The target is NrdH-redoxin from Micrococcaceae: MTINLYTPAEGCVQCNATIRTLDKLGVKYNKFTADPAEDVDGLLGEAIRERAAQGNLGQQFPFVQIFNEEHELTAEWCGNRPDMIATHVQAAL

The starting nanobody, numbered sequentially along its chain: QVQLVESGGGLVQPGRSLRLSCAASGYKLQGQPMAWYRQAPGKQRELVASIFVYLIIYYADSVKGRFTISRDNGKNTVYLQMNSLKPEDTAVYYCNVKKLDYWGQGTQVTVSS

Structure prediction before any mutation:
Amino acid sequence: MTINLYTPAEGCVQCNATIRTLDKLGVKYNKFTADPAEDVDGLLGEAIRERAAQGNLGQQFPFVQIFNEEHELTAEWCGNRPDMIATHVQAAL
Amino acid sequence: QVQLVESGGGLVQPGRSLRLSCAASGYKLQGQPMAWYRQAPGKQRELVASIFVYLIIYYADSVKGRFTISRDNGKNTVYLQMNSLKPEDTAVYYCNVKKLDYWGQGTQVTVSS
């Protein structure tokens, strides 16, 4: 299971809450920041917003993706979603 | 040695489609941010589309809904499917691995009635 977490560069209360929940579960995750230093063109944040809009997921950070061992997307969401973490992360442990 | 080879350009009528290919050798494209750029005569080179890791994709507004970027990791190739082509799409198209400041010869796309 691969967990990808996309956050703004600064100031994200829902990101911190999501991170605390994942850390409490003892799971590993990849963190990507919508920061020009981590994305040469500075377009990662715009691309994330577009994907979230296309899926009707909302626009609040963090953006979260869950992949299985076959690298298939199994869930994605925006914002702090303890229900989604319980369903797609905790239940899969 | 790294090489990027663009292909699939040509002369087509407005409203038609082309698929461009960017094949890489000496470098694995899987997991790497990739982009297509274009440059028309007398204009600055502009970003057309980018493919990032994990299904995250960017399109310039001028091509959104008409162009589709994709990747085939088995063939180490990135594609640009260009539908509903317009004369304004006439340009030399380049693929680029964002971390490698490398530009090949490009492939010419000409859209003319």

Nothing was measured in the laboratory, and every structure and outcome described here is a computed prediction.

## Variant 1

Y54V+Y58K weakened predicted binding relative to the starting design, which remained the template (the best design so far). In the binder's CDR2, Tyr54 had rested against target Asn4, Phe32 and Phe67, with a backbone hydrogen bond to Gln65, while Tyr58 met target Leu43 and Glu46. The variant could not be placed reliably, and neither substitution can be singled out.

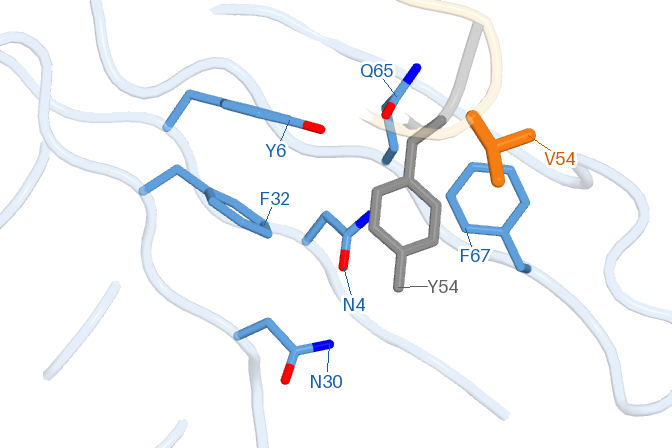
Y54V near target Asn4, Phe32, Gln65 and Phe67, with the old side chain gray, the new one orange and target residues blue. Only one of the repeated predictions is pictured each time, with dashes for its possible hydrogen bonds; the text counts only contacts that most of the models share.

## Variant 2

F52R+L55D+I57M+Y58E was predicted to be damaging and was dropped. Binder Phe52 had covered target Leu43, Leu44 and Ala47, and Leu55 had touched target Arg51, Phe67 and Leu73. Bringing charges onto this largely nonpolar surface may explain why no dependable complex emerged, since buried charges give up favorable contact with water.

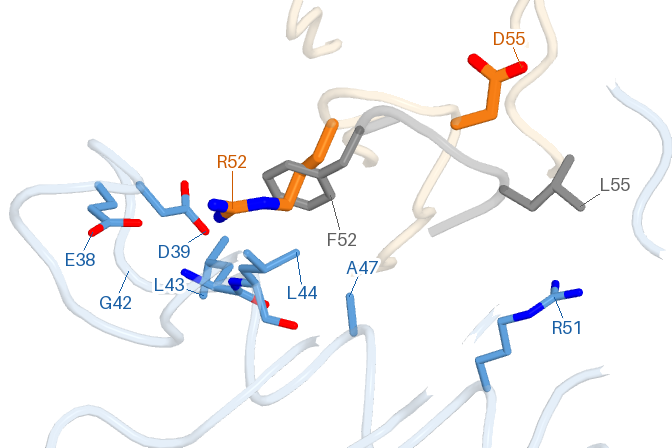
L55D and F52R laid onto the earlier pose, near target Leu43, Leu44, Ala47 and Arg51.

## Variant 3

With V53N+I56L, predicted binding was stronger, and this variant became the template. Binder Val53 had lacked a steady partner, whereas Asn53 hydrogen-bonded to target Tyr6 and Gln65. Ile56 had touched target Leu44, Ala47 and Ile48; Leu56 reached Tyr6, Ala47, Ile48, Arg51 and Phe63.

The pose shifted, and binder Tyr54 exchanged its bond to Gln65 for one to the backbone of target Leu73. Both the new polar pairing and the broader nonpolar contact could have helped.

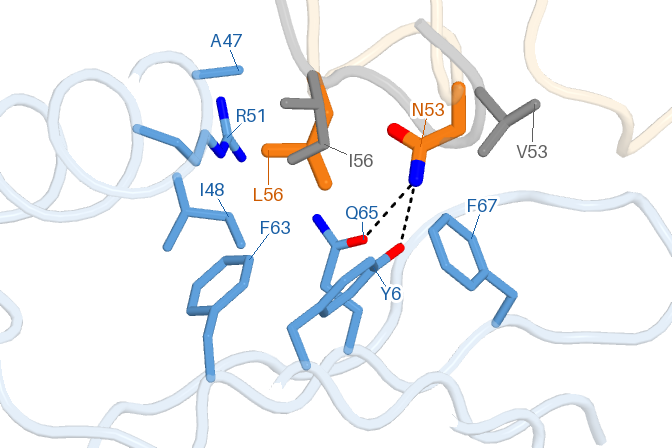
I56L and V53N among target Tyr6, Ile48, Arg51, Phe63 and Gln65.

## Variant 4

L55P gave weaker predicted binding and was not kept. Binder Leu55 had lain against target Arg51, Phe67 and Leu73, and the proline variant had no trustworthy placement. Proline is shorter and restricts the backbone, so it may have lost these contacts or distorted CDR2.

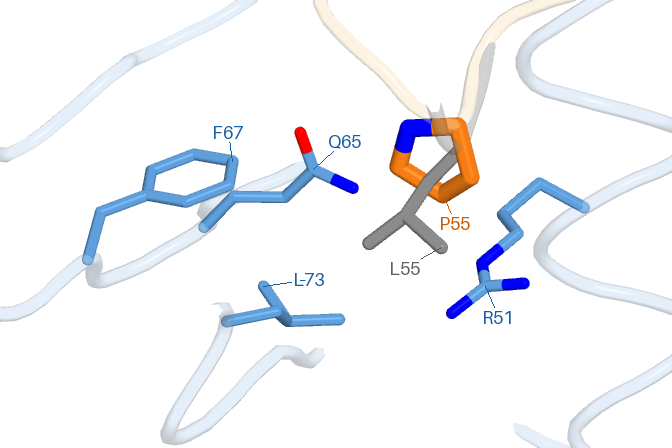
L55P beside target Arg51, Gln65, Phe67 and Leu73.

## Variant 5

Q30S+F52P was predicted to be severely damaging, leaving the template unchanged. Gln30 in CDR1 had only grazed target His71, while binder Phe52 contacted Leu44. No convincing complex was modelled. Proline is the likelier cause, as it removes a backbone hydrogen-bond donor just before the interacting Asn53.

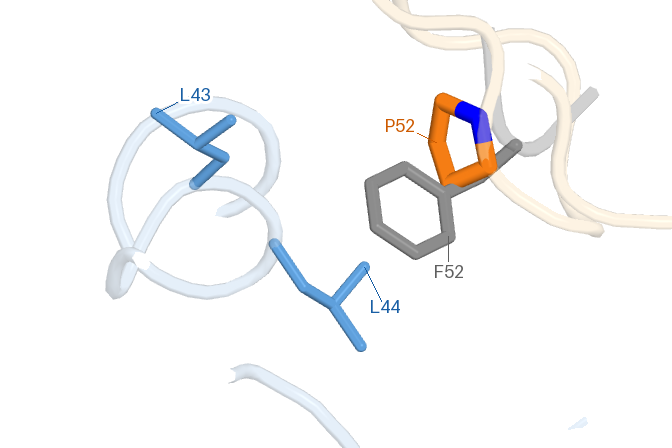
F52P laid onto the earlier pose, near target Leu43 and Leu44.

## Variant 6

Q30I was predicted to be tolerated but offered no clear gain and was not adopted. The binder lost its faint touch on target His71, while its Ser50 gained contact with target Leu43. Position 30 apparently contributed little in this template.

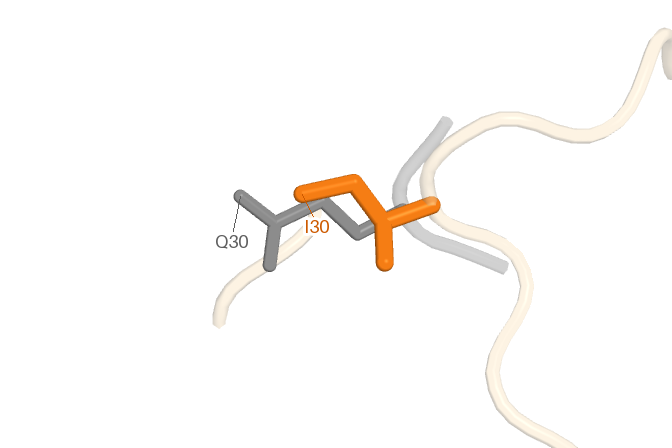
Q30I with the old binder laid onto the new pose, with no target residue close enough to draw.

## Variant 7

Predicted binding fell sharply with F52P+L55P+I57M+Y58G, and the template stood. These substitutions replaced binder side chains facing target Leu44, Arg51 and Leu43, among others, and left the binding mode uncertain. L55P had already been unfavorable alone, and a second proline may have strained the loop further.

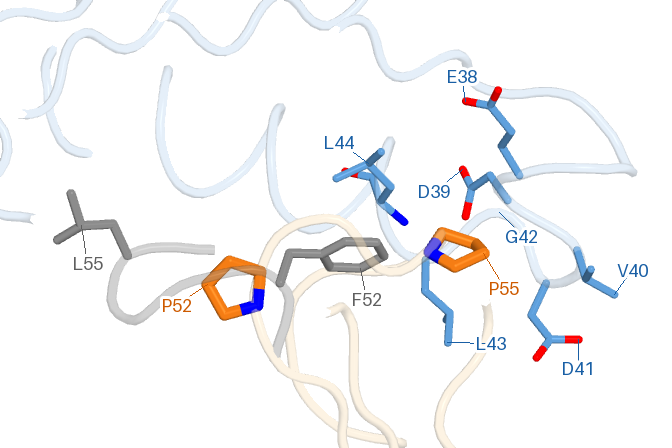
L55P and F52P laid onto the earlier pose, near the target stretch from Glu38 to Leu44.

## Variant 8

I57T+Y58G was predicted to be advantageous and was carried forward. Binder Thr57, like the isoleucine before it, only brushed target Ala47. Gly58 gave up the tyrosine's packing against target Leu43 and Glu46, retaining a faint touch on Leu43.

Salt bridges appeared from binder Lys64 to target Glu46 and from binder Lys98 to target Asp41, the latter also seen in the starting design. Removing the ring may have let these charges approach, although the two substitutions were not separated.

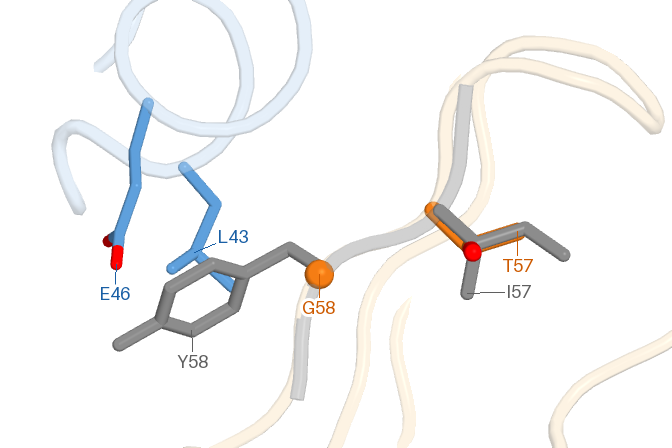
Y58G and I57T near target Leu43 and Glu46.

## Variant 9

L55F made predicted binding weaker and was discarded. Binder Leu55 had fitted against target Arg51 and Leu73, but with phenylalanine there was no reliable pose. Both residues are hydrophobic, so shape probably mattered here, with a rigid ring fitting less well than leucine.

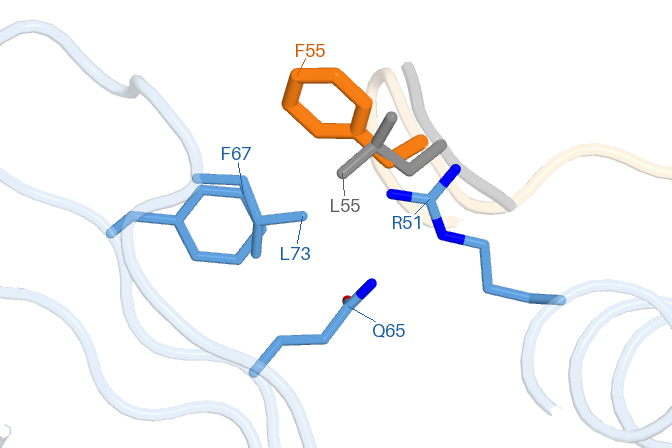
L55F beside target Arg51, Gln65, Phe67 and Leu73.

## Variant 10

F52Y+G58A left predicted binding essentially unchanged, so the template was retained. Binder Tyr52 touched target Leu44 as phenylalanine had, and Ala58 made firmer contact with Leu43. Meanwhile, binder Leu56 gained target Leu44 but lost Arg51. These modest additions seem to have fitted without improving the interface overall.

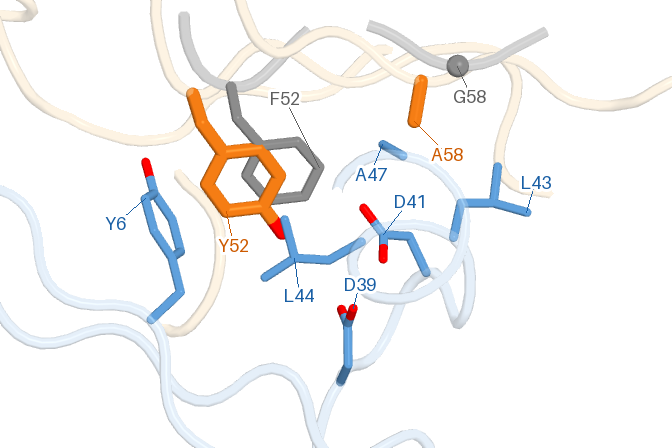
F52Y and G58A near target Tyr6, Leu43, Leu44 and Ala47.

## Variant 11

P33Y+F52V strengthened predicted binding and supplied the next template. Pro33 in CDR1 had made no lasting contact, whereas Tyr33 lay against target Phe32 and Leu44. Binder Val52 met target Tyr6 and Phe32, where the phenylalanine had met Leu44. The substitutions may have been complementary, with the smaller residue at 52 making room for the larger one at 33.

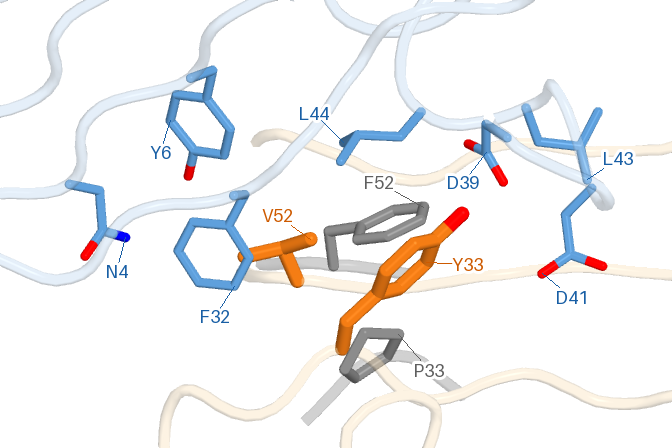
F52V and P33Y near target Tyr6, Phe32 and Leu44.

## Variant 12

Predicted binding was much weaker with Y33L+V52Y, which was set aside. The binder lost the Tyr33 and Val52 pair that had shared target Phe32, and its placement became doubtful. Tyr52 had been tolerated beside Pro33 in variant 10, so crowding with the new neighbor is a possible explanation.

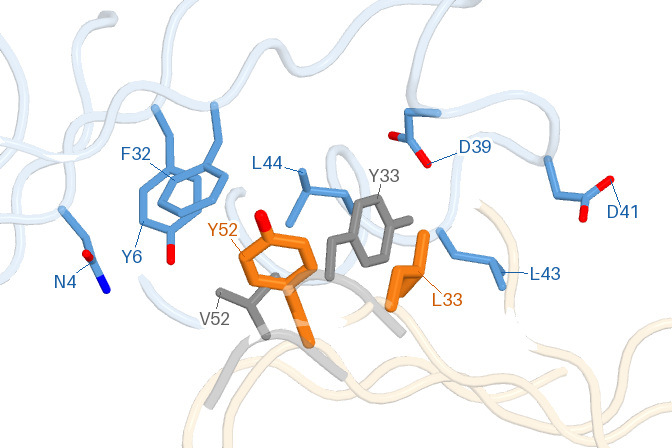
V52Y and Y33L near target Tyr6, Phe32 and Leu44.

## Variant 13

Q30T+Y33I+L55E+L56I was predicted to be highly damaging and was not retained. Binder Leu56 had nestled among target Tyr6, Ala47, Ile48, Arg51, Phe63 and Gln65, where isoleucine, which branches closer to the backbone, may fit less well. Glu55 also put a charge where leucine had touched target Leu73. With both CDR1 residues changed too and no credible complex, the cause remains unresolved.

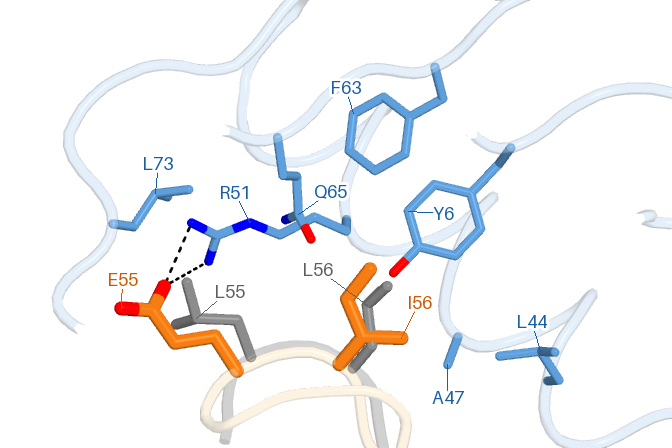
L56I and L55E near target Tyr6, Arg51, Phe63 and Leu73.

## Variant 14

L100D was predicted to be advantageous and joined the template. Neither leucine nor aspartate at this CDR3 position touched the target consistently, so the contacts do not explain the gain.

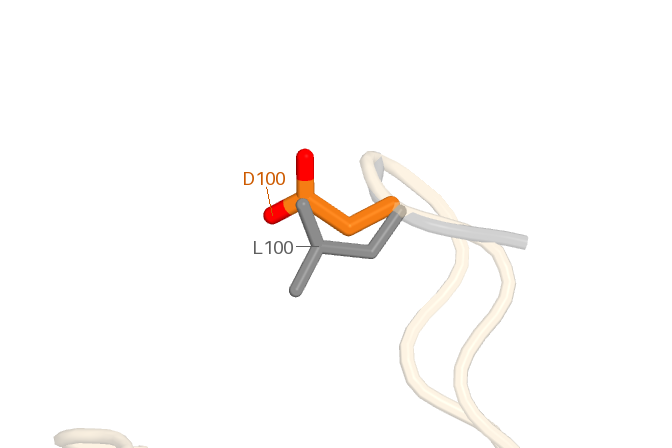
L100D, with no target residue close enough to draw.

## Variant 15

Q30S+Y33L+V52P+G58Y greatly weakened predicted binding, and the template was kept. Binder Gln30 had hydrogen-bonded to target His71 and Tyr33 to target Asp39, while Val52 touched target Tyr6, Phe32 and Leu44. The variant had no well-defined pose. As in variants 5 and 7, Pro52 accompanied a large loss, which makes it a suspect, although it was never tested alone.

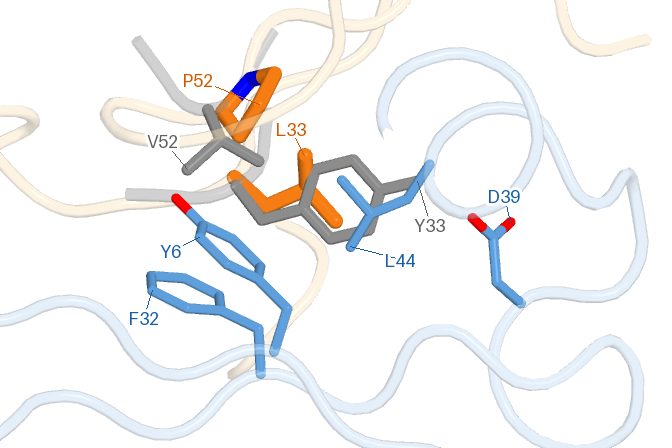
Y33L and V52P laid onto the earlier pose, near target Tyr6, Phe32, Asp39 and Leu44.

## Variant 16

Q30S+Y33L+Y54P+T57I gave stronger predicted binding and became the template. Binder Ser30 and Pro54 made no steady contacts, giving up hydrogen bonds to target His71 and Leu73, and Ile57 still only skimmed Ala47. Binder Leu33 kept target Phe32 and gained Val40, but lost Asp39 and Leu44.

Framework Tyr37 now hydrogen-bonded to target Asp39, and binder Lys98 leaned on Val40, while the salt bridge to Glu46 disappeared. Closer contact around Asp39 and Val40 may have outweighed the losses. Ser30 and Leu33 were evidently acceptable here, which points toward their companion substitutions in the earlier setbacks.

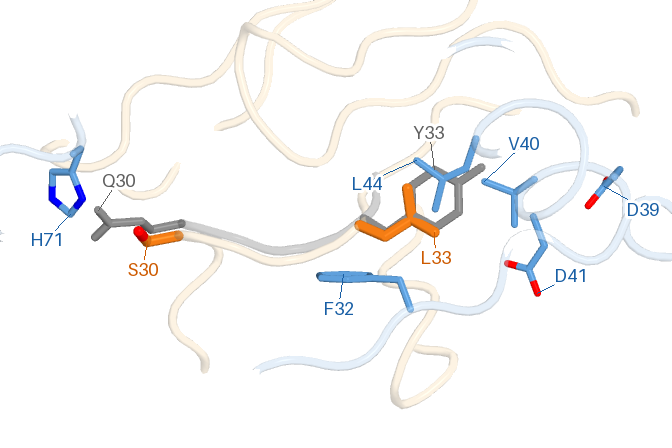
Y33L and Q30S near target Phe32, Asp39, Val40 and His71.

## What the predictions favor

Variant 16 was the best design overall, with a confidently modelled interface and far stronger predicted binding than the start. It carried Q30S+P33L+F52V+V53N+Y54P+I56L+Y58G+L100D.

Its sequence was: QVQLVESGGGLVQPGRSLRLSCAASGYKLSGQLMAWYRQAPGKQRELVASIVNPLLIGYADSVKGRFTISRDNGKNTVYLQMNSLKPEDTAVYYCNVKKDDYWGQGTQVTVSS

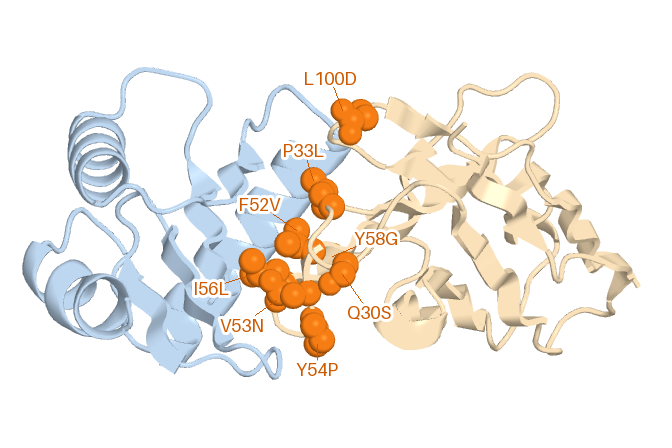
The final complex, with the target pale blue, the binder pale orange and side chains that differ from the start as orange spheres.

The predictions favor a hydrophobic center of moderately sized side chains. Binder Leu56 sat between the target's helix (Leu44, Ala47, Ile48, Arg51) and strands (Tyr6, Phe63, Gln65), with Leu55 alongside against Arg51 and Leu73. Binder Val52 and Leu33 covered target Phe32, and framework Leu47 met Val40 and Leu43.

They also favor matched polar partners: binder Asn53 for target Tyr6 and Gln65, Tyr37 for Asp39, and Lys98 for Asp41. Binder positions 30, 54 and 57 needed little direct contact, and a small residue suited 58. Aspartate was preferred to leucine at 100, for unclear reasons.

The clearest thing to avoid is replacing binder Leu55, where proline and phenylalanine were each unfavorable alone. Proline at 52, charges at 52, 55 or 58, and tyrosine at 52 beside Leu33 also look risky, although that evidence came only from combined substitutions.